# Refining a minibinder against a peptidylprolyl isomerase

The starting design is a helical minibinder of 83 residues that rests mainly its third and fourth helices against a fungal (Dikarya) peptidylprolyl isomerase.

Target sequence: MSAPATTQIEVLQEGDGKTFPKIGDLVTIHYTGTLENGKKFDSSRDRGKPFQCTIGVGQVIKGWDTGIPKLSLGSRSKLTIPGHEAYGPRGFPGLIPPNATLIFDVELIGIN

Starting binder sequence: QNYTLEEMAEILEEEYSEEEIKEILKEAYPDSEEAQRFYYEAFKILKENKNFSDEQQRRIFQFLLLNLLQMFEEYKEKRKKKQ

Predicted complex (target, then binder):
């Protein structure tokens, strides 16, 4: 339906099925974020350079911290992230509605 | 390299004008006005909300600042390569 209770993962392309990020790992990803209506609001692919962060430590939205460690190296997955694990009741006026569910197409390119 | 969220926000606000931020965003996202607006609005909200006591807000701004920092580094590198 519209908003899941927690972040949901649909694997689009399987990775190695063996290597998963651990809390504190540096992950390298490409992502495309869209609203439920399909409108894109951000994409590292549009920049042509992947994003790096330390996972599991609060550097990113909750839905990434909980979801990305479940992805194996090389996978491409769709993360459906409810608003309370994303941008919350504030959103971004004119761009992301309050409590919006977000869809992220995430490709896990590297771990450390 | 391990700046706190508050330190990163202060550096961005003090070292870069709004015009420079817009220029950096145009270079990083030349074909996506949506992404340019997204990060510019995030920058404006950061200026309004310098107290990051709420965990969800801290996560949001940490993510946005990490992306902005990467864009700034790429912007600086391109300027160095131009001589």
């Amino acid at each position: 339906m519209s908003a899941p209770a927690t972040t949901q993962i649909e694997v689009l392309q399987e990775g190695d099925g063996k290597t998963f990020p651990k809390i504190g790992d540096l992950v390298t990803i490409h992502y495309t974020g869209t609203l439920e209506n399909g409108k894109k609001f951000d994409s590292s692919r549009d920049r042509g350079k992947p994003f790096q962060c330390t996972i599991g430590v609060g550097q990113v939205i909750k839905g990434w911290d909980t979801g990305i460690p479940k992805l194996s190296l090389g996978s491409r997955s769709k993360l459906t992230i409810p608003g309370h694990e994303a941008y919350g009741p504030r959103g971004f006026p004119g761009l992301i509605p309050p409590n919006a569910t977000l869809i992220f197409d995430v490709e896990l390119i590297g771990i450390n | 390299q391990n700046y706190t969220l508050e330190e990163m926000a202060e550096i961005l606000e003090e070292e870069y004008s709004e015009e420079e931020i817009k220029e950096i965003l145009k270079e990083a996202y030349p074909d996506s006005e949506e992404a340019q607006r997204f990060y510019y609005e995030a920058f404006k909200i950061l200026k309004e909300n310098k107290n990051f006591s709420d965990e969800q807000q801290r996560r949001i701004f940490q993510f946005l600042l990490l992306n902005l920092l990467q864009m700034f580094e790429e912007y600086k590198e391109k300027r160095k390569k131009k001589q």

All structures and outcomes described here are computed predictions, not measurements.

On helix 4, binder Phe63 sits among target Tyr31, Phe51, Val60 and Trp64, while binder Arg59 reaches to target Asp65. On helix 3, binder Phe38 lies against a largely hydrophobic patch around target Phe92, and binder Tyr39 hydrogen-bonds to target Tyr31 and Asp42.

Each round mutates the parent sequence, meaning the best binder so far, and compares the variant with it.

## Round 1: N49D

Set against the parent sequence, N49D is indistinguishable in predicted binding. Neither asparagine nor aspartate at this binder loop position keeps contact with the target, so the added charge presumably has no partner. Binder Asn49 stays.

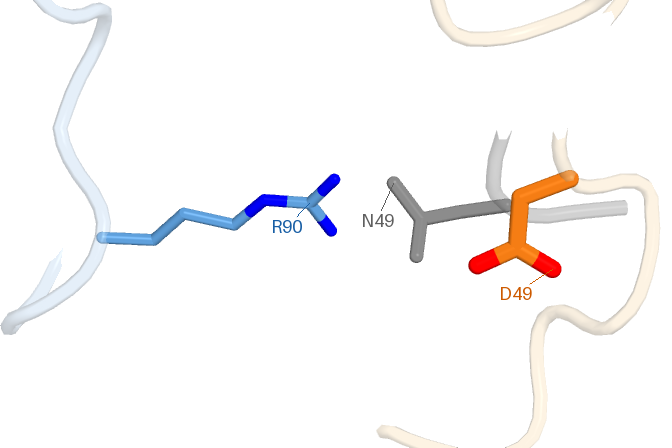
N49D near target Arg90, with the old side chain in gray, the new one in orange and the target in blue. Here and below, any dashes link polar atoms that lie close in one sampled model; the text goes by what most predictions agree on, which may be fewer bonds.

## Round 2: E74D

The E74D variant is predicted to bind better. Binder Glu74, on helix 4, rests against target Lys49; aspartate keeps that contact and adds a salt bridge. The shorter side chain probably positions the same charge more favorably. Although binder Phe38 loses touch with target Ile96, E74D is carried forward.

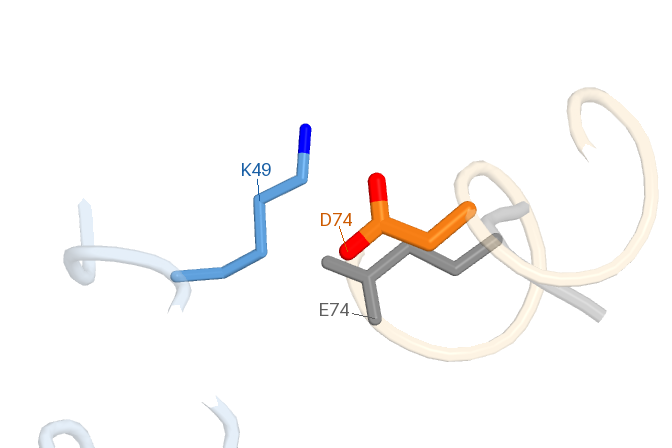
E74D beside target Lys49.

## Round 3: R37K/R59Y

R37K/R59Y is expected to lose a great deal of affinity. In the parent sequence, binder Arg37 on helix 3 only grazes target Leu95. Binder Arg59, however, lies along target Gly58, Val60, Ile61 and Lys62, hydrogen-bonds to the target Val60 backbone and forms a salt bridge with target Asp65.

Tyrosine cannot supply that charge, making R59Y the likelier cause, but the variant cannot be placed reliably on the target. Both mutations are discarded.

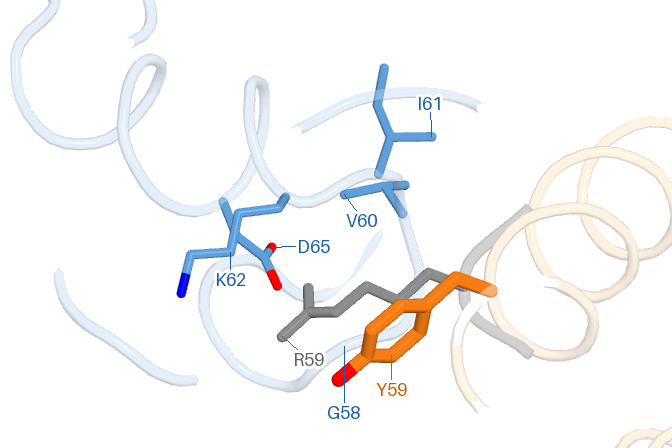
R59Y with target Gly58, Val60, Ile61, Lys62 and Asp65.

## Round 4: Q62N

Compared with the parent sequence, Q62N shows about the same computed binding. The shorter amide on helix 4 still touches target Gln59 and now hydrogen-bonds to its backbone, while binder Phe38 regains target Ile96. These additions bring no evident benefit, and binder Gln62 stays.

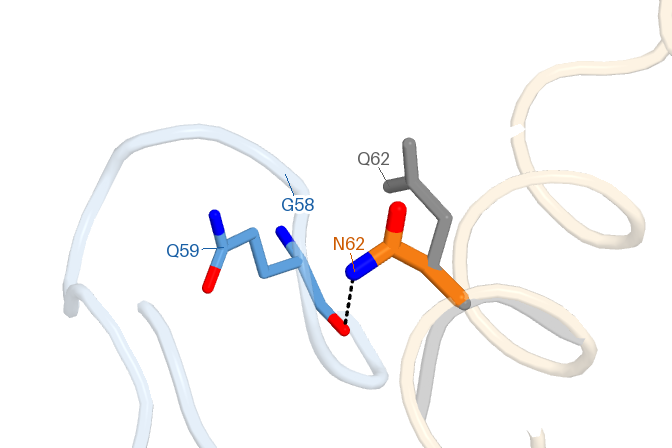
Q62N with target Gly58 and Gln59.

## Round 5: E41M/R59H

For E41M/R59H, the prediction is far weaker binding. Methionine at binder position 41, on helix 3, touches target Phe92 as glutamate did. Histidine at position 59 retains only the contact with target Gly58, giving up the salt bridge and backbone hydrogen bond. Losing arginine's reach and charge probably explains the result, and neither mutation is kept.

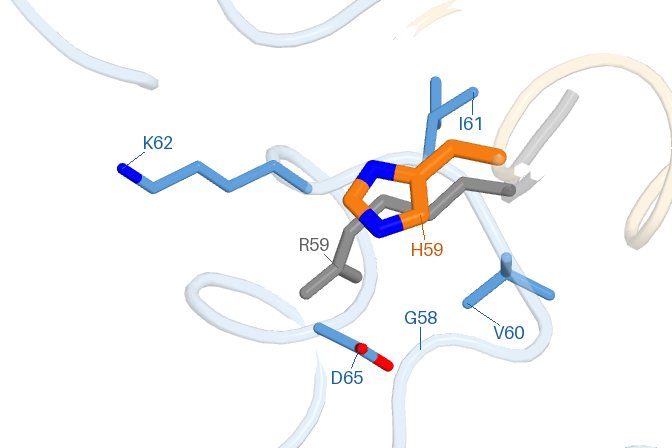
R59H with target Gly58, Val60, Ile61, Lys62 and Asp65.

## Round 6: Q56I/M71D

Q56I/M71D is expected to lose affinity. Both positions lie on helix 4. Binder Gln56 hydrogen-bonds to the backbone of target Gly83 and His84, whereas isoleucine leans on target Tyr87 and Gly88. Binder Met71 packs against target Arg47, whereas aspartate only brushes target Arg47 and Lys49.

Other contacts also disappear, including the hydrogen bond from binder Tyr39 to target Tyr31. Either mutation could be responsible, and both are dropped.

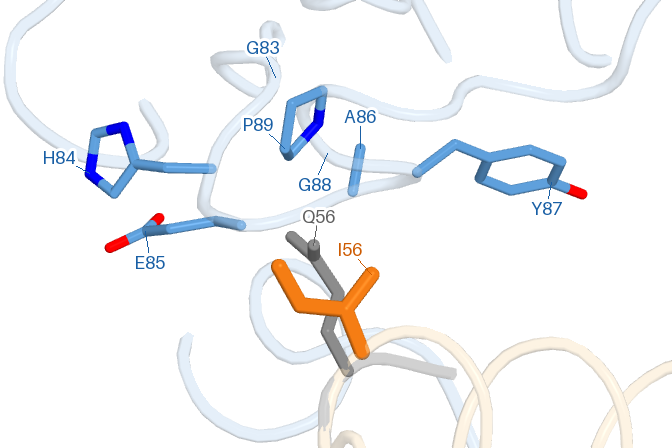
Q56I beside the target segment from Gly83 to Pro89.

## Round 7: Y39F

Against the parent sequence, Y39F is inferior in predicted binding. The ring still rests on target Asp42, but without its hydroxyl it cannot hydrogen-bond to target Tyr31 or Asp42. A new contact between binder Ala28 and target Arg47 does not make up the difference. Because only the hydroxyl is removed, its bonds probably matter, and binder Tyr39 stays.

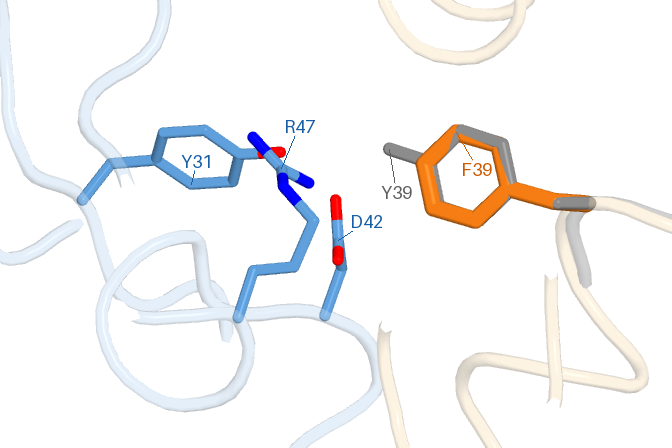
Y39F with target Tyr31, Asp42 and Arg47.

## Round 8: Q57E

The Q57E variant binds better in the model. Binder Gln57, on helix 4, already lies against target Arg90; glutamate has nearly the same shape and adds a salt bridge, the likely source of the gain. Packing also shifts elsewhere, with binder Glu34 meeting target Leu95 and binder Phe63 leaving target Tyr31. Q57E joins E74D in the parent sequence.

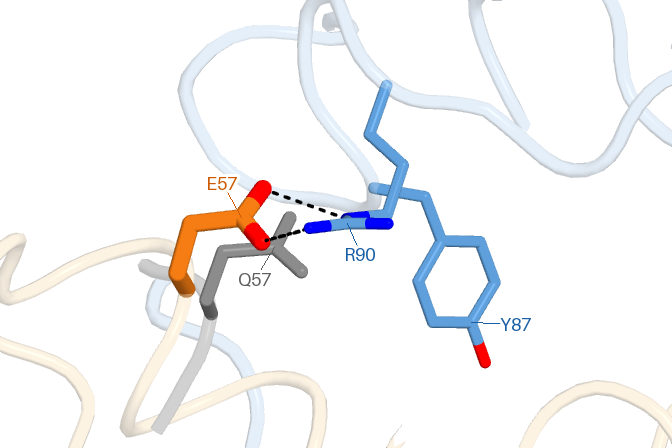
Q57E with target Tyr87 and Arg90.

## Round 9: R37S/Q70L

R37S/Q70L is predicted to lose affinity. In the current parent sequence, binder Arg37 hydrogen-bonds to the backbone of target Gly94, while binder Gln70, on helix 4, bonds to the backbone of target Gln52 and touches target Phe51. Serine merely skims target Leu95, and leucine makes no lasting contact. Either lost attachment could explain the decline, and neither mutation is kept.

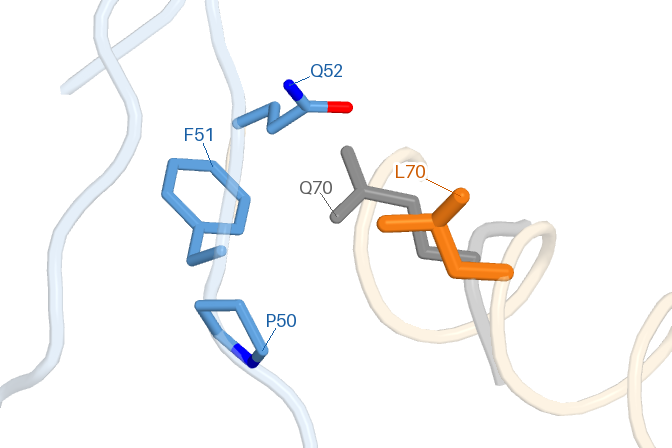
Q70L with target Pro50, Phe51 and Gln52.

## Round 10: Y39D/L66M

Beside the parent sequence, Y39D/L66M is far inferior in computed binding. No dependable bound arrangement emerges, so only the old contacts offer guidance. Binder Leu66, on helix 4, rests on target Phe51 and Gln59, and methionine is a fairly conservative replacement. Aspartate in place of binder Tyr39 removes the ring and hydroxyl and may repel target Asp42, making it the stronger suspect. Both are discarded.

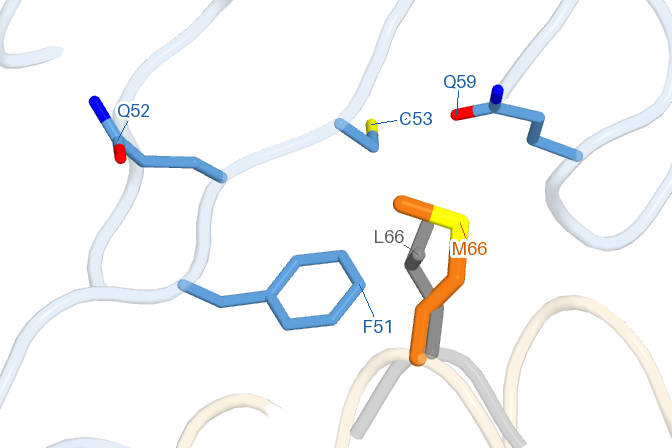
L66M with target Phe51, Gln52, Cys53 and Gln59.

## Round 11: A42Y

The prediction for A42Y is weaker binding. Binder Ala42, on helix 3, scarcely reaches target Phe92. Tyrosine packs against target Arg90 and Phe92 and hydrogen-bonds to the backbone of target Gly91, but binder Ile60, Phe61 and Leu64 all lose contact with target Phe92. The large ring appears to gain its contacts at its neighbors' expense, so alanine stays.

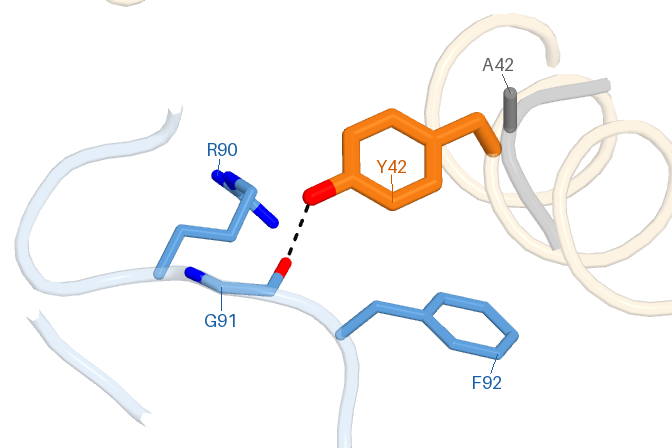
A42Y with target Arg90, Gly91 and Phe92.

## Round 12: R58V

R58V is expected to lose affinity. Binder Arg58, on helix 4, hydrogen-bonds to the backbone of target Gly58, while the short, nonpolar valine holds no contact. A salt bridge between binder Glu34 and target Lys39 also disappears. These losses plausibly account for the result, and arginine is retained.

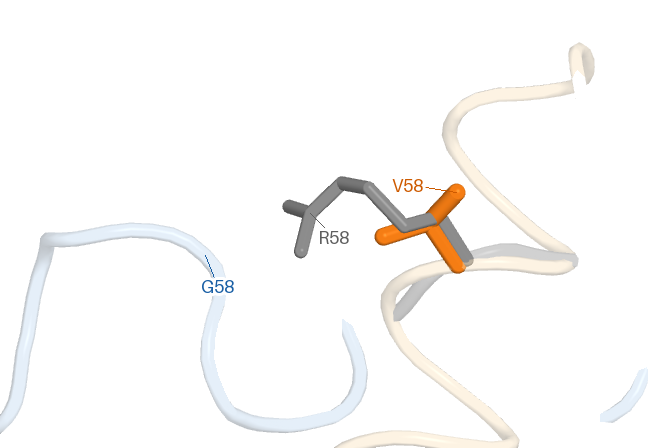
R58V beside target Gly58.

## Round 13: F63Y

Set against the parent sequence, F63Y is far inferior in predicted binding. Tyrosine keeps the contacts with target Phe51, Val60 and Trp64 and the main-chain hydrogen bond to target Gln59, but loses target Ile61 and Tyr87. This largely hydrophobic pocket probably accommodates a hydroxyl poorly, through crowding or the cost of removing it from water. Binder Phe63 stays.

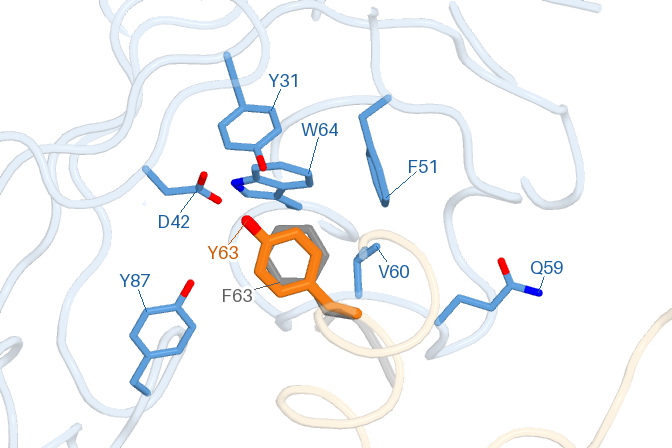
F63Y among target Tyr31, Asp42, Phe51, Gln59, Val60, Trp64 and Tyr87.

## Round 14: R59F/M71W

The R59F/M71W variant is predicted to bind far worse, and its position on the target is uncertain. Phenylalanine cannot reproduce the polar bonds of binder Arg59, and tryptophan may be too bulky where binder Met71 meets target Arg47. The first explanation agrees with rounds 3 and 5, although the effects cannot be separated. Both mutations are dropped.

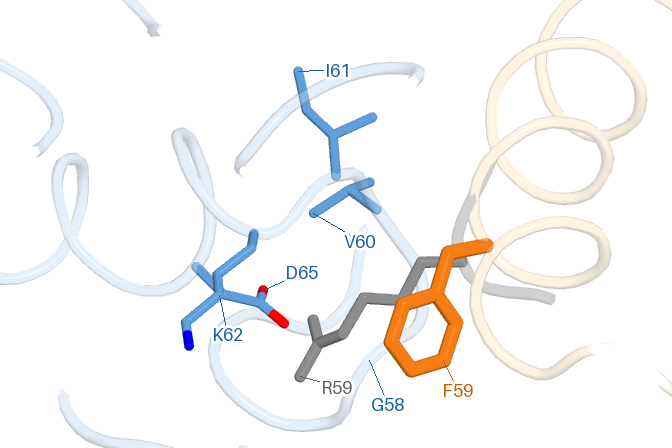
R59F with target Gly58, Val60, Ile61, Lys62 and Asp65.

## Round 15: F38L/I60T

F38L/I60T is expected to gain affinity. Leucine at binder position 38 keeps target Asp42, Phe92 and Leu95 but gives up target Phe41, Tyr87 and Ile96. On helix 4, threonine preserves isoleucine's packing against target Tyr87 and Phe92 and adds a hydrogen bond to the backbone of target Ala86. Binder Gln56 also trades backbone bonds with target Gly83 and His84 for bonding to target Tyr87.

Threonine may suit this partly polar surface, but neither mutation is tested alone. Both enter the parent sequence.

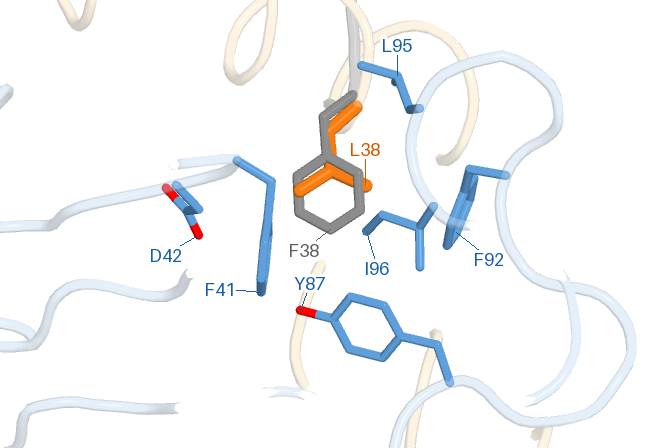
F38L with target Phe41, Asp42, Tyr87, Phe92, Leu95 and Ile96.

## Round 16: Y39K/R59Y

Compared with the parent sequence, Y39K/R59Y has far weaker computed binding. Binder Lys39 forms a salt bridge with target Asp42 but lacks tyrosine's packing and its hydrogen bond to target Tyr31. Binder Tyr59 touches target Gly58, Ile61 and Lys62, without arginine's bonds to target Val60 and Asp65. The new charge pair apparently cannot offset these losses, and neither mutation is kept.

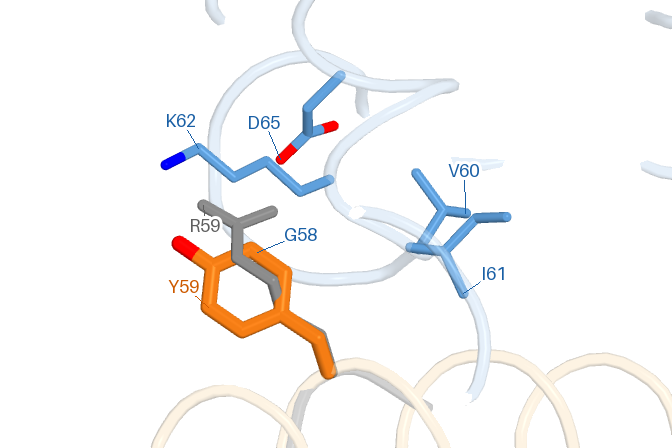
R59Y with target Gly58, Val60, Ile61, Lys62 and Asp65.

## Round 17: E13D/E34D

The E13D/E34D variant binds about the same in the model. Binder position 13, on helix 1, has no stable target contact with either side chain. On helix 3, binder Asp34 keeps target Leu95 and replaces glutamate's packing against target Lys39 with a salt bridge. That exchange may be roughly even, and the parent sequence is unchanged.

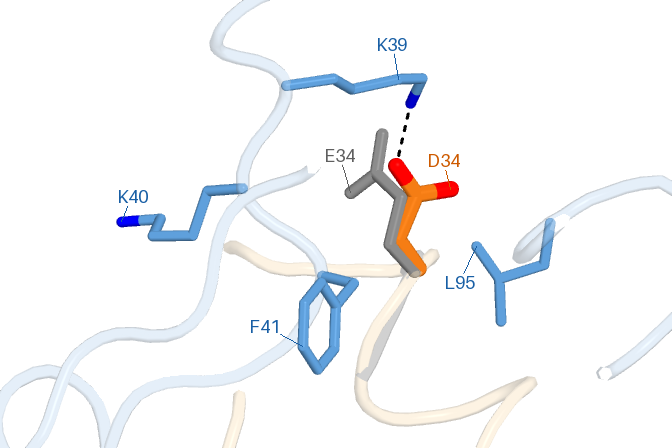
E34D with target Lys39, Lys40, Phe41 and Leu95.

## Round 18: E13D

E13D alone is expected to keep the affinity of the parent sequence. Again neither side chain engages the target, which suggests that E34D is also close to neutral in the preceding pair. Binder Glu13 stays.

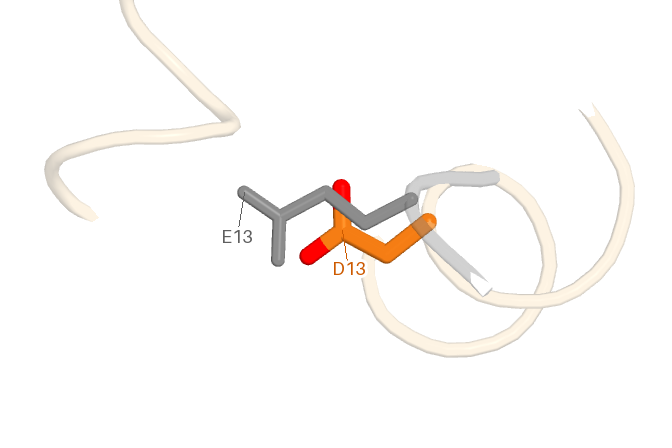
E13D, with no target residue close enough to be drawn.

## The resulting design: F38L/Q57E/I60T/E74D

The best design is the one reached in round 15. Its predicted binding is far better than that of the starting design, and its interface is modelled with confidence.

Final binder sequence: QNYTLEEMAEILEEEYSEEEIKEILKEAYPDSEEAQRLYYEAFKILKENKNFSDEQERRTFQFLLLNLLQMFEDYKEKRKKKQ

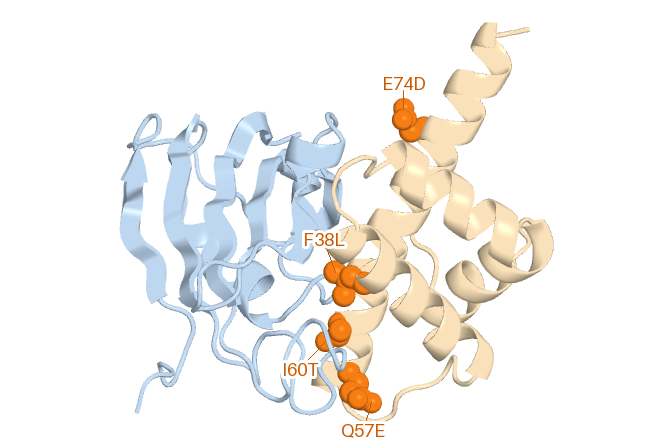
The final complex, with the target in pale blue, the binder in pale orange and the side chains of F38L/Q57E/I60T/E74D as orange spheres.

## What this target wants from a binder

The predictions favor phenylalanine at binder position 63, in the hydrophobic pocket, and tyrosine at 39, with its hydroxyl meeting target Tyr31 and Asp42. They also favor arginine at 59, opposite target Asp65: every variant replacing it fares far worse, although each carries a second mutation.

Around this center, they favor acidic binder side chains that reach the target's basic ones, with glutamate at 57 for target Arg90 and aspartate at 74 for target Lys49. Binder Leu38 and Thr60 are favored as a pair. Hydrogen bonds to the target backbone appear worth preserving from binder Arg58 and, less certainly, from binder Gln56 and Gln70.

The predictions argue against adding a hydroxyl at binder position 63, removing it at 39, giving up arginine at 58 or 59, or placing a bulky ring at 42, where it appears to displace the packing around target Phe92.